Designing a minibinder for a hemerythrin domain-containing protein

A histidine sits in the middle of the helical stretch that forms most of this site, with leucines and a tryptophan further along and several arginines around the edges. The target is a hemerythrin domain-containing protein from Chitinophagaceae, and the binder is a helical minibinder of 72 residues. All structures and binding outcomes here come from a prediction model, not from measurement.

Target sequence: MKKITPLKRSKHLVVLSRDHHQGLLVVWKLRQGLANHVAADTLLAFLRHEFRHHLEPHFQIEENQLFGALPADDALKLTAEAQHSQLRHLAREAGKIPEGGENIQENGYKLAEAFAMLLDDHIRFEERILFPHLEKMLTESQLEAIGAQLESEHALTQEVPWQQPFWLRK

Starting binder: SEEALLMERLMESFFELYFEEIDIDKMGEIMNGLSNIIQDVVEERVAEGSSEEEIAEEIDKKFKKLLKKFNN

Backbone model:
Amino acid sequence: MKKITPLKRSKHLVVLSRDHHQGLLVVWKLRQGLANHVAADTLLAFLRHEFRHHLEPHFQIEENQLFGALPADDALKLTAEAQHSQLRHLAREAGKIPEGGENIQENGYKLAEAFAMLLDDHIRFEERILFPHLEKMLTESQLEAIGAQLESEHALTQEVPWQQPFWLRK
Amino acid sequence: SEEALLMERLMESFFELYFEEIDIDKMGEIMNGLSNIIQDVVEERVAEGSSEEEIAEEIDKKFKKLLKKFNN
Repeated sequence: MKKITPLKRSKHLVVLSRDHHQGLLVVWKLRQGLANHVAADTLLAFLRHEFRHHLEPHFQIEENQLFGALPADDALKLTAEAQHSQLRHLAREAGKIPEGGENIQENGYKLAEAFAMLLDDHIRFEERILFPHLEKMLTESQLEAIGAQLESEHALTQEVPWQQPFWLRK
Repeated sequence: SEEALLMERLMESFFELYFEEIDIDKMGEIMNGLSNIIQDVVEERVAEGSSEEEIAEEIDKKFKKLLKKFNN
């Protein structure tokens, strides 16, 4: 019996797909923390850390080097941009929940859950819908030029690991 | 703890090493499996005094078997 193979990704976009796998790992880690009732302020600090150091730079690379290749009114691009905006909003809200305030656990858990759900949806949208759309719309030469720019800008990013692996079993 | 930091390093290393074999549709199940394998092996083998290399080799063997189940 033949299995359906995973979607083939152009080599020119693989650096972003690696980022997407790491983003889904962030989703998994948040979901472990929620399931284990890790303190909400820890989950929000982790979320903000991953957003600042890994997700926001990834979004900027996409916005600067990839989305400009699509027409301004491209519906799939506009969807991705709206998702980036919504994720930025949730990350900002995570910084506004006061430590020690009433309902911080409930509000923090709701926010972490919303962020994990939206990040998961966004990554899968890009992998399954947007990236195939780009690969269809663009020539190999255009993809090669974009790939070189993605590699160059991505090389400037730094990985900053989180030091509290709360996603491990209690 | 030092043990928890080892587990995290191993998880990140195996996630990166097997990136192309981790189907995003099965990400949660694969990561649950990897996490369980790492935690079980590290807890037992550290207590036995096994080296990190021996620990990684056992995890690799078990994780490859897990991935074959999802890719079958």

Each design is compared with the parent sequence, meaning the best one so far.

The first design is Asp25Asn, in the loop after the binder's first helix, where the aspartate forms salt bridges with target Arg124 and Arg128. It is predicted to weaken binding sharply. The asparagine finds no lasting partner. Since the two side chains are nearly the same shape, the lost negative charge is the likely cause.

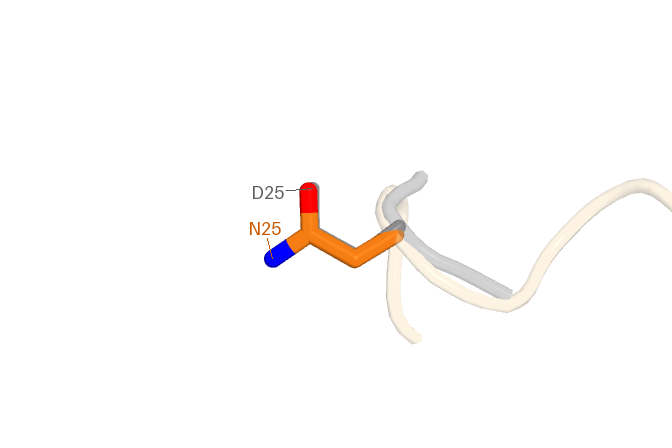
Asp25Asn, with the old binder overlaid on the new pose, the old side chain gray and the new one orange; target residues, blue in the close-ups, are too distant to appear here. Here and below, any dashes link polar atoms that lie close in one sampled model; the text counts only contacts that most of the models share.

Asp25Glu replaces the same arginine-bound aspartate with a longer acid. This is predicted to weaken binding, though less severely. The glutamate keeps both salt bridges and also reaches target Ile4. Charge seems to be only part of the requirement, and the shorter, less flexible aspartate may fit the spacing better.

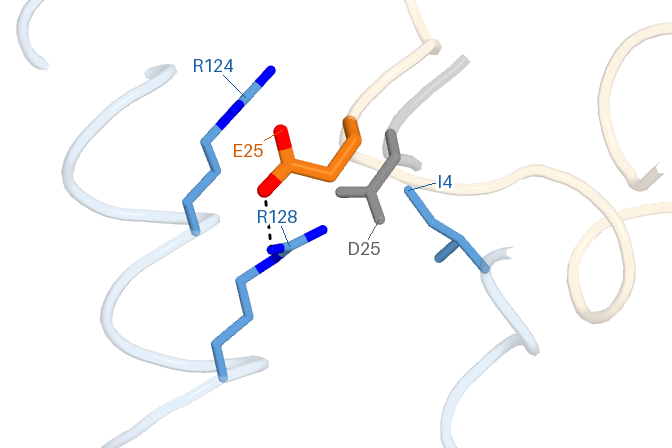
Asp25Glu with target Ile4, Arg124 and Arg128.

Next is Phe15Tyr/Glu16Ile/Ile22Ala/Met27Ile. In the parent sequence, Phe15 lies against target His21, Gln22 and Leu25, and Glu16 pairs with Arg18. Ile22 touches His21 and hydrogen-bonds to it through the backbone, while Met27 covers the target's His21 and Leu24. The set is predicted to destabilize the complex greatly. Tyr15 loses Gln22, Ile16 and Ala22 disengage, and Ile27 only grazes target Leu24. Thinner packing around His21 is a plausible explanation, but no single substitution can be blamed.

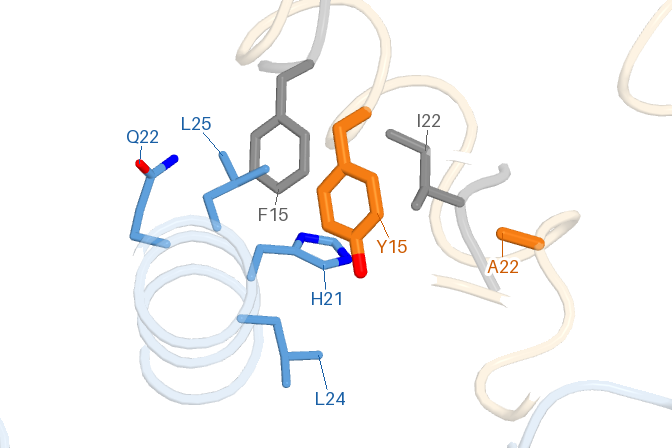
Phe15Tyr and Ile22Ala with target His21, Gln22, Leu24 and Leu25.

Leu5Ile/Glu12Phe/Gln39Leu/Glu43Gln alters the first and second helices. Leu5 brushes target Gln163, Glu12 and Glu43 form salt bridges with Lys29 and Arg169 respectively, and Gln39 rests on Leu168 and Arg169, hydrogen-bonding to the latter's backbone. Binding is predicted to weaken considerably. Phe12 meets target Gln22, but Ile5 has no partner, and Leu39 and Gln43 merely skim the target's tail. Giving up these polar interactions together probably costs more than the new packing returns.

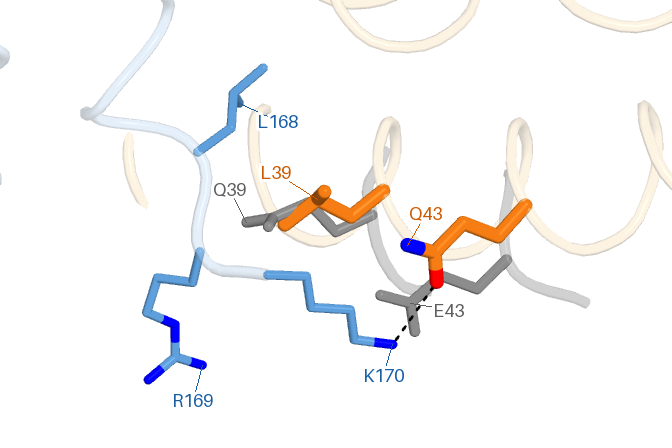
Gln39Leu and Glu43Gln with target Leu168, Arg169 and Lys170.

In Glu20Tyr/Ile22Asn/Asn36Trp/Asn72Asp, the outgoing Glu20 and Asn36 lightly touch target Arg18 and Arg169 respectively. Ile22 engages His21, and Asn72 makes a backbone hydrogen bond with Lys3. This design is predicted to destabilize the complex markedly. Trp36 settles against Arg169 and Tyr20 grazes His21, while Asn22 and Asp72 lose contact. Both designs that replace Ile22 lose its hold on His21, which is suggestive, although neither tests it alone.

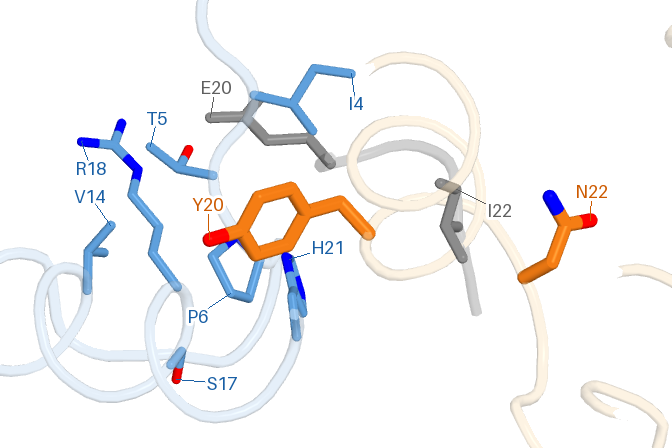
Glu20Tyr and Ile22Asn with target residues including Val14, Ser17, Arg18 and His21.

Ile24Leu changes a binder loop residue that nestles against target His21, Leu24 and Glu127, with a backbone hydrogen bond to Arg124. The swap is predicted to weaken binding. The leucine keeps most of these partners and leans on Arg124, but leaves His21. Elsewhere, binder Met11 loses target Trp167 and binder Asn36 gains a hydrogen bond to Arg169. The different branching may slightly reseat the binder.

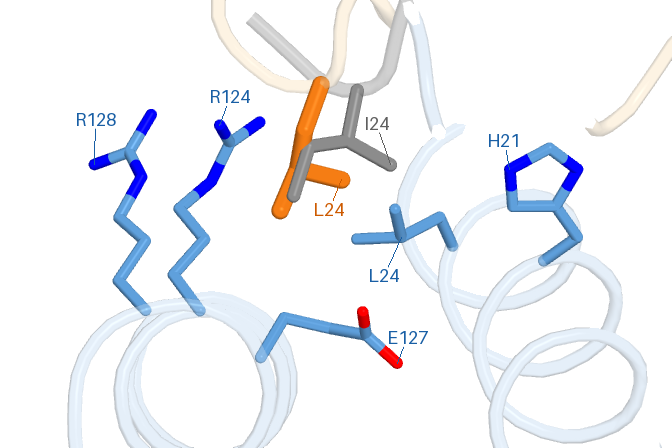
Ile24Leu with target His21, Leu24, Arg124, Glu127 and Arg128.

Asn71Gly removes a side chain at the end of the binder's third helix that just brushes target Lys3. Binding is predicted to stay about the same. The glycine has no stable contact, so that touch was probably worth little.

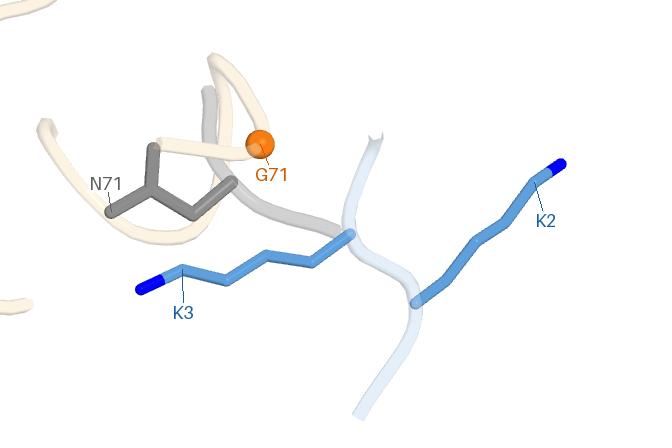
Asn71Gly with target Lys2 and Lys3.

Phe70Tyr adds a hydroxyl to a third-helix residue with no regular target partner. The predicted stability of the complex is essentially unchanged. The tyrosine also stays clear of the target. Target Arg169 trades its salt bridge with binder Glu43 for a hydrogen bond with Asn36, hinting that this edge is adaptable.

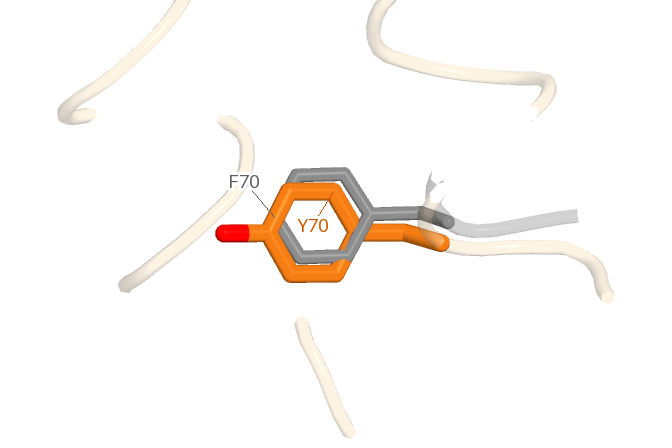
Phe70Tyr, with no target residue near enough to draw.

Met27Phe is in the binder's second helix, where the methionine lies across target His21 and Leu24. It is predicted to strengthen binding. The ring keeps both contacts and extends to target Leu25, probably covering this hydrophobic patch more fully than a flexible chain can. The gain comes even though binder Met31 loses Leu25, Met11 loses Trp167, and Asp25 loses its salt bridge to Arg124. Phe27 joins the parent sequence.

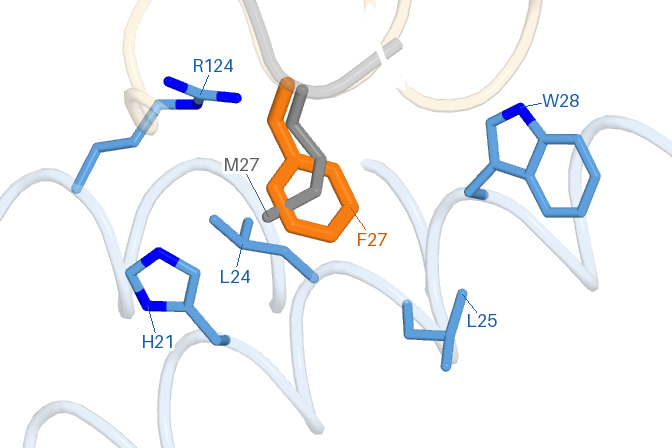
Met27Phe with target His21, Leu24, Leu25, Trp28 and Arg124.

Asn32Ile replaces a second-helix residue that hydrogen-bonds to target Trp28. It is predicted to destabilize the complex substantially. The isoleucine still touches the indole, but its side chain cannot hydrogen-bond, and binder Ile22 loses its packing with His21. This side of the tryptophan apparently prefers a polar partner.

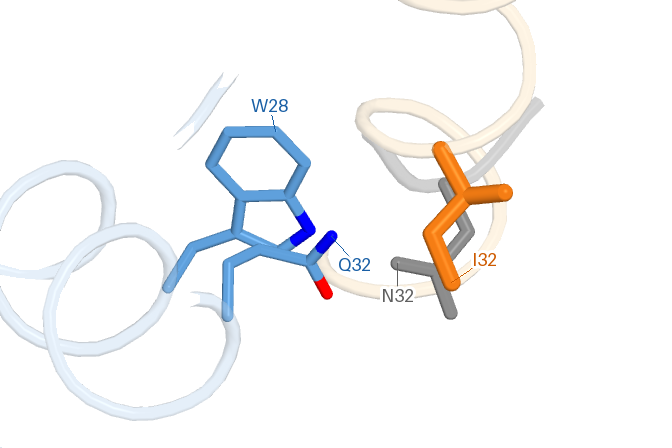
Asn32Ile with target Trp28 and Gln32.

Asn72Val changes the binder's terminal residue, which by now only grazes target Lys3. Predicted binding hardly moves. The valine makes no persistent contact, consistent with a chain end that contributes little.

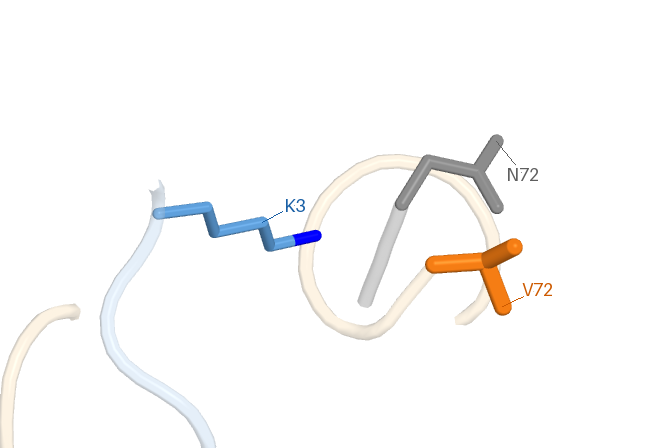
Asn72Val with target Lys3.

Ala4Glu/Glu8Asn/Glu16Asn/Phe19Trp runs along the binder's first helix. Ala4 brushes target Leu168, and Glu8 touches Pro165 and Trp167, hydrogen-bonding to the latter. Glu16 has a salt bridge to Arg18 and a hydrogen bond to Gln22, while Phe19 rests against Ser17, Arg18 and His21. Together they are predicted to stabilize the complex. Trp19 keeps those partners, reaches target Val14 and adds a backbone hydrogen bond with His21. Asn8 retains the bond to Trp167, Asn16 hydrogen-bonds to Arg18 and Gln22, and Glu4 remains peripheral. The larger ring is an appealing explanation, but its share cannot be separated out. All four substitutions enter the parent sequence.

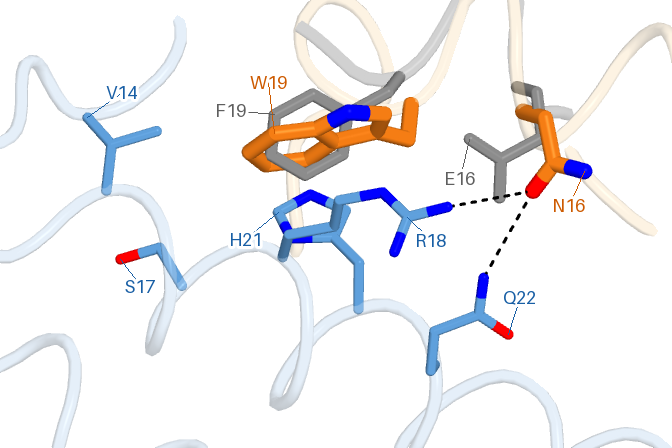
Phe19Trp and Glu16Asn with target Val14, Ser17, Arg18, His21 and Gln22.

Phe70Trp enlarges a binder residue that still has no target partner. The complex is predicted to be about as stable as before. Like tyrosine, tryptophan stays off the interface here, which likely explains the indifference.

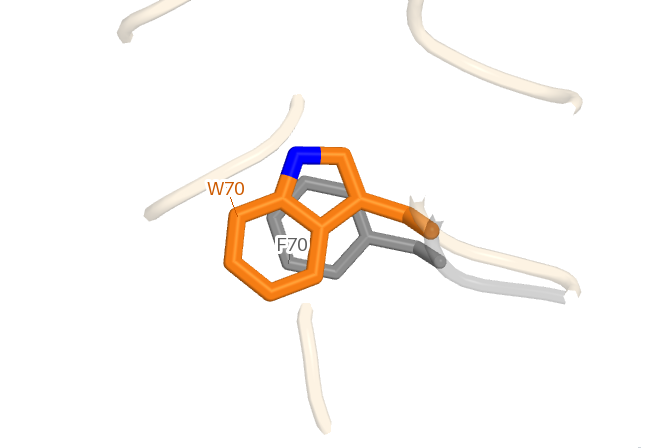
Phe70Trp, with no target residue within drawing distance.

Asn72Asp puts an acid at the binder's terminus, where the asparagine now has no consistent contact. It is predicted to leave binding much as it is. The aspartate only brushes target Lys3, and binder Asn16 loses its hydrogen bond to Arg18, with no evident net effect.

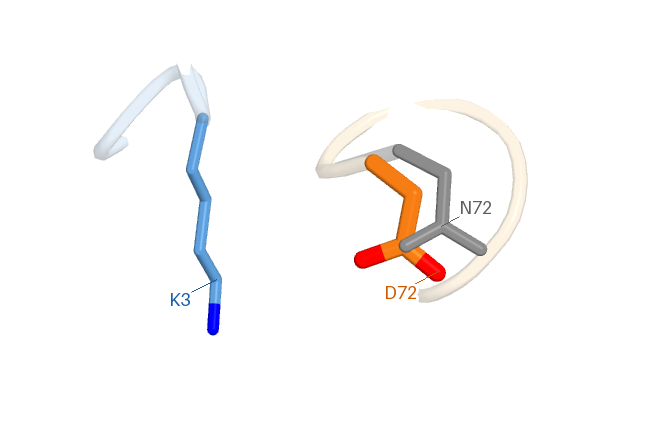
Asn72Asp with target Lys3.

Phe15Ala/Ile24Met/Asn32Thr/Asn72Gln spans the binder. Phe15 contacts target His21, Gln22 and Leu25, and Ile24 touches Leu24 and Glu127 while bonding through the backbone to Arg124. Asn32 hydrogen-bonds to target Trp28 and Gln32, and Asn72 is free. Predicted binding is roughly unchanged. Ala15 gives up most of the packing, Met24 adds Arg128, Thr32 keeps the bond to Trp28, and Gln72 stays free. Binder Asn8, Met11 and Glu12 gain contacts with target Trp162, Trp167 and Lys29 respectively, so gains may offset losses. The parent sequence stays as it is.

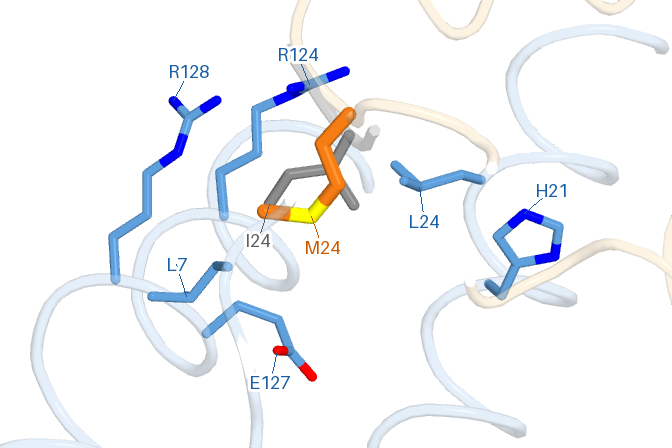
Ile24Met with target Leu7, His21, Leu24, Arg124, Glu127 and Arg128.

The best design overall is the starting binder with Ala4Glu/Glu8Asn/Glu16Asn/Phe19Trp/Met27Phe. It is predicted to bind far more strongly than the start, with a confidently modelled interface.

Final binder: SEEELLMNRLMESFFNLYWEEIDIDKFGEIMNGLSNIIQDVVEERVAEGSSEEEIAEEIDKKFKKLLKKFNN

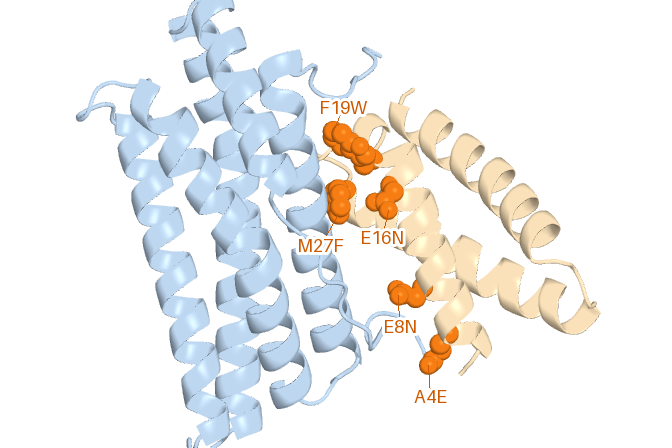
The final complex, with the target pale blue, the binder pale orange and the substituted side chains as orange spheres.

The predictions favor aromatic cover around target His21: phenylalanine at binder position 27, reaching the target's Leu24 and Leu25, and, on less direct evidence, tryptophan at 19. Binder Phe15 shares this patch, though its loss is tolerated in one combination. In the binder's loop, they favor aspartate at 25 facing Arg128, isoleucine over leucine at 24 and, tentatively, keeping Ile22.

Target Trp28 is best served by a hydrogen-bonding side chain at binder position 32, alongside packing from Met11, Met31 and Ser35. Binder Met7 and Asn8 hold the target's tail, while positions 70 to 72 appear to matter little. The changes to avoid, by these predictions, are neutralizing or lengthening Asp25, putting a purely hydrophobic residue at 32, and removing several polar contacts at once.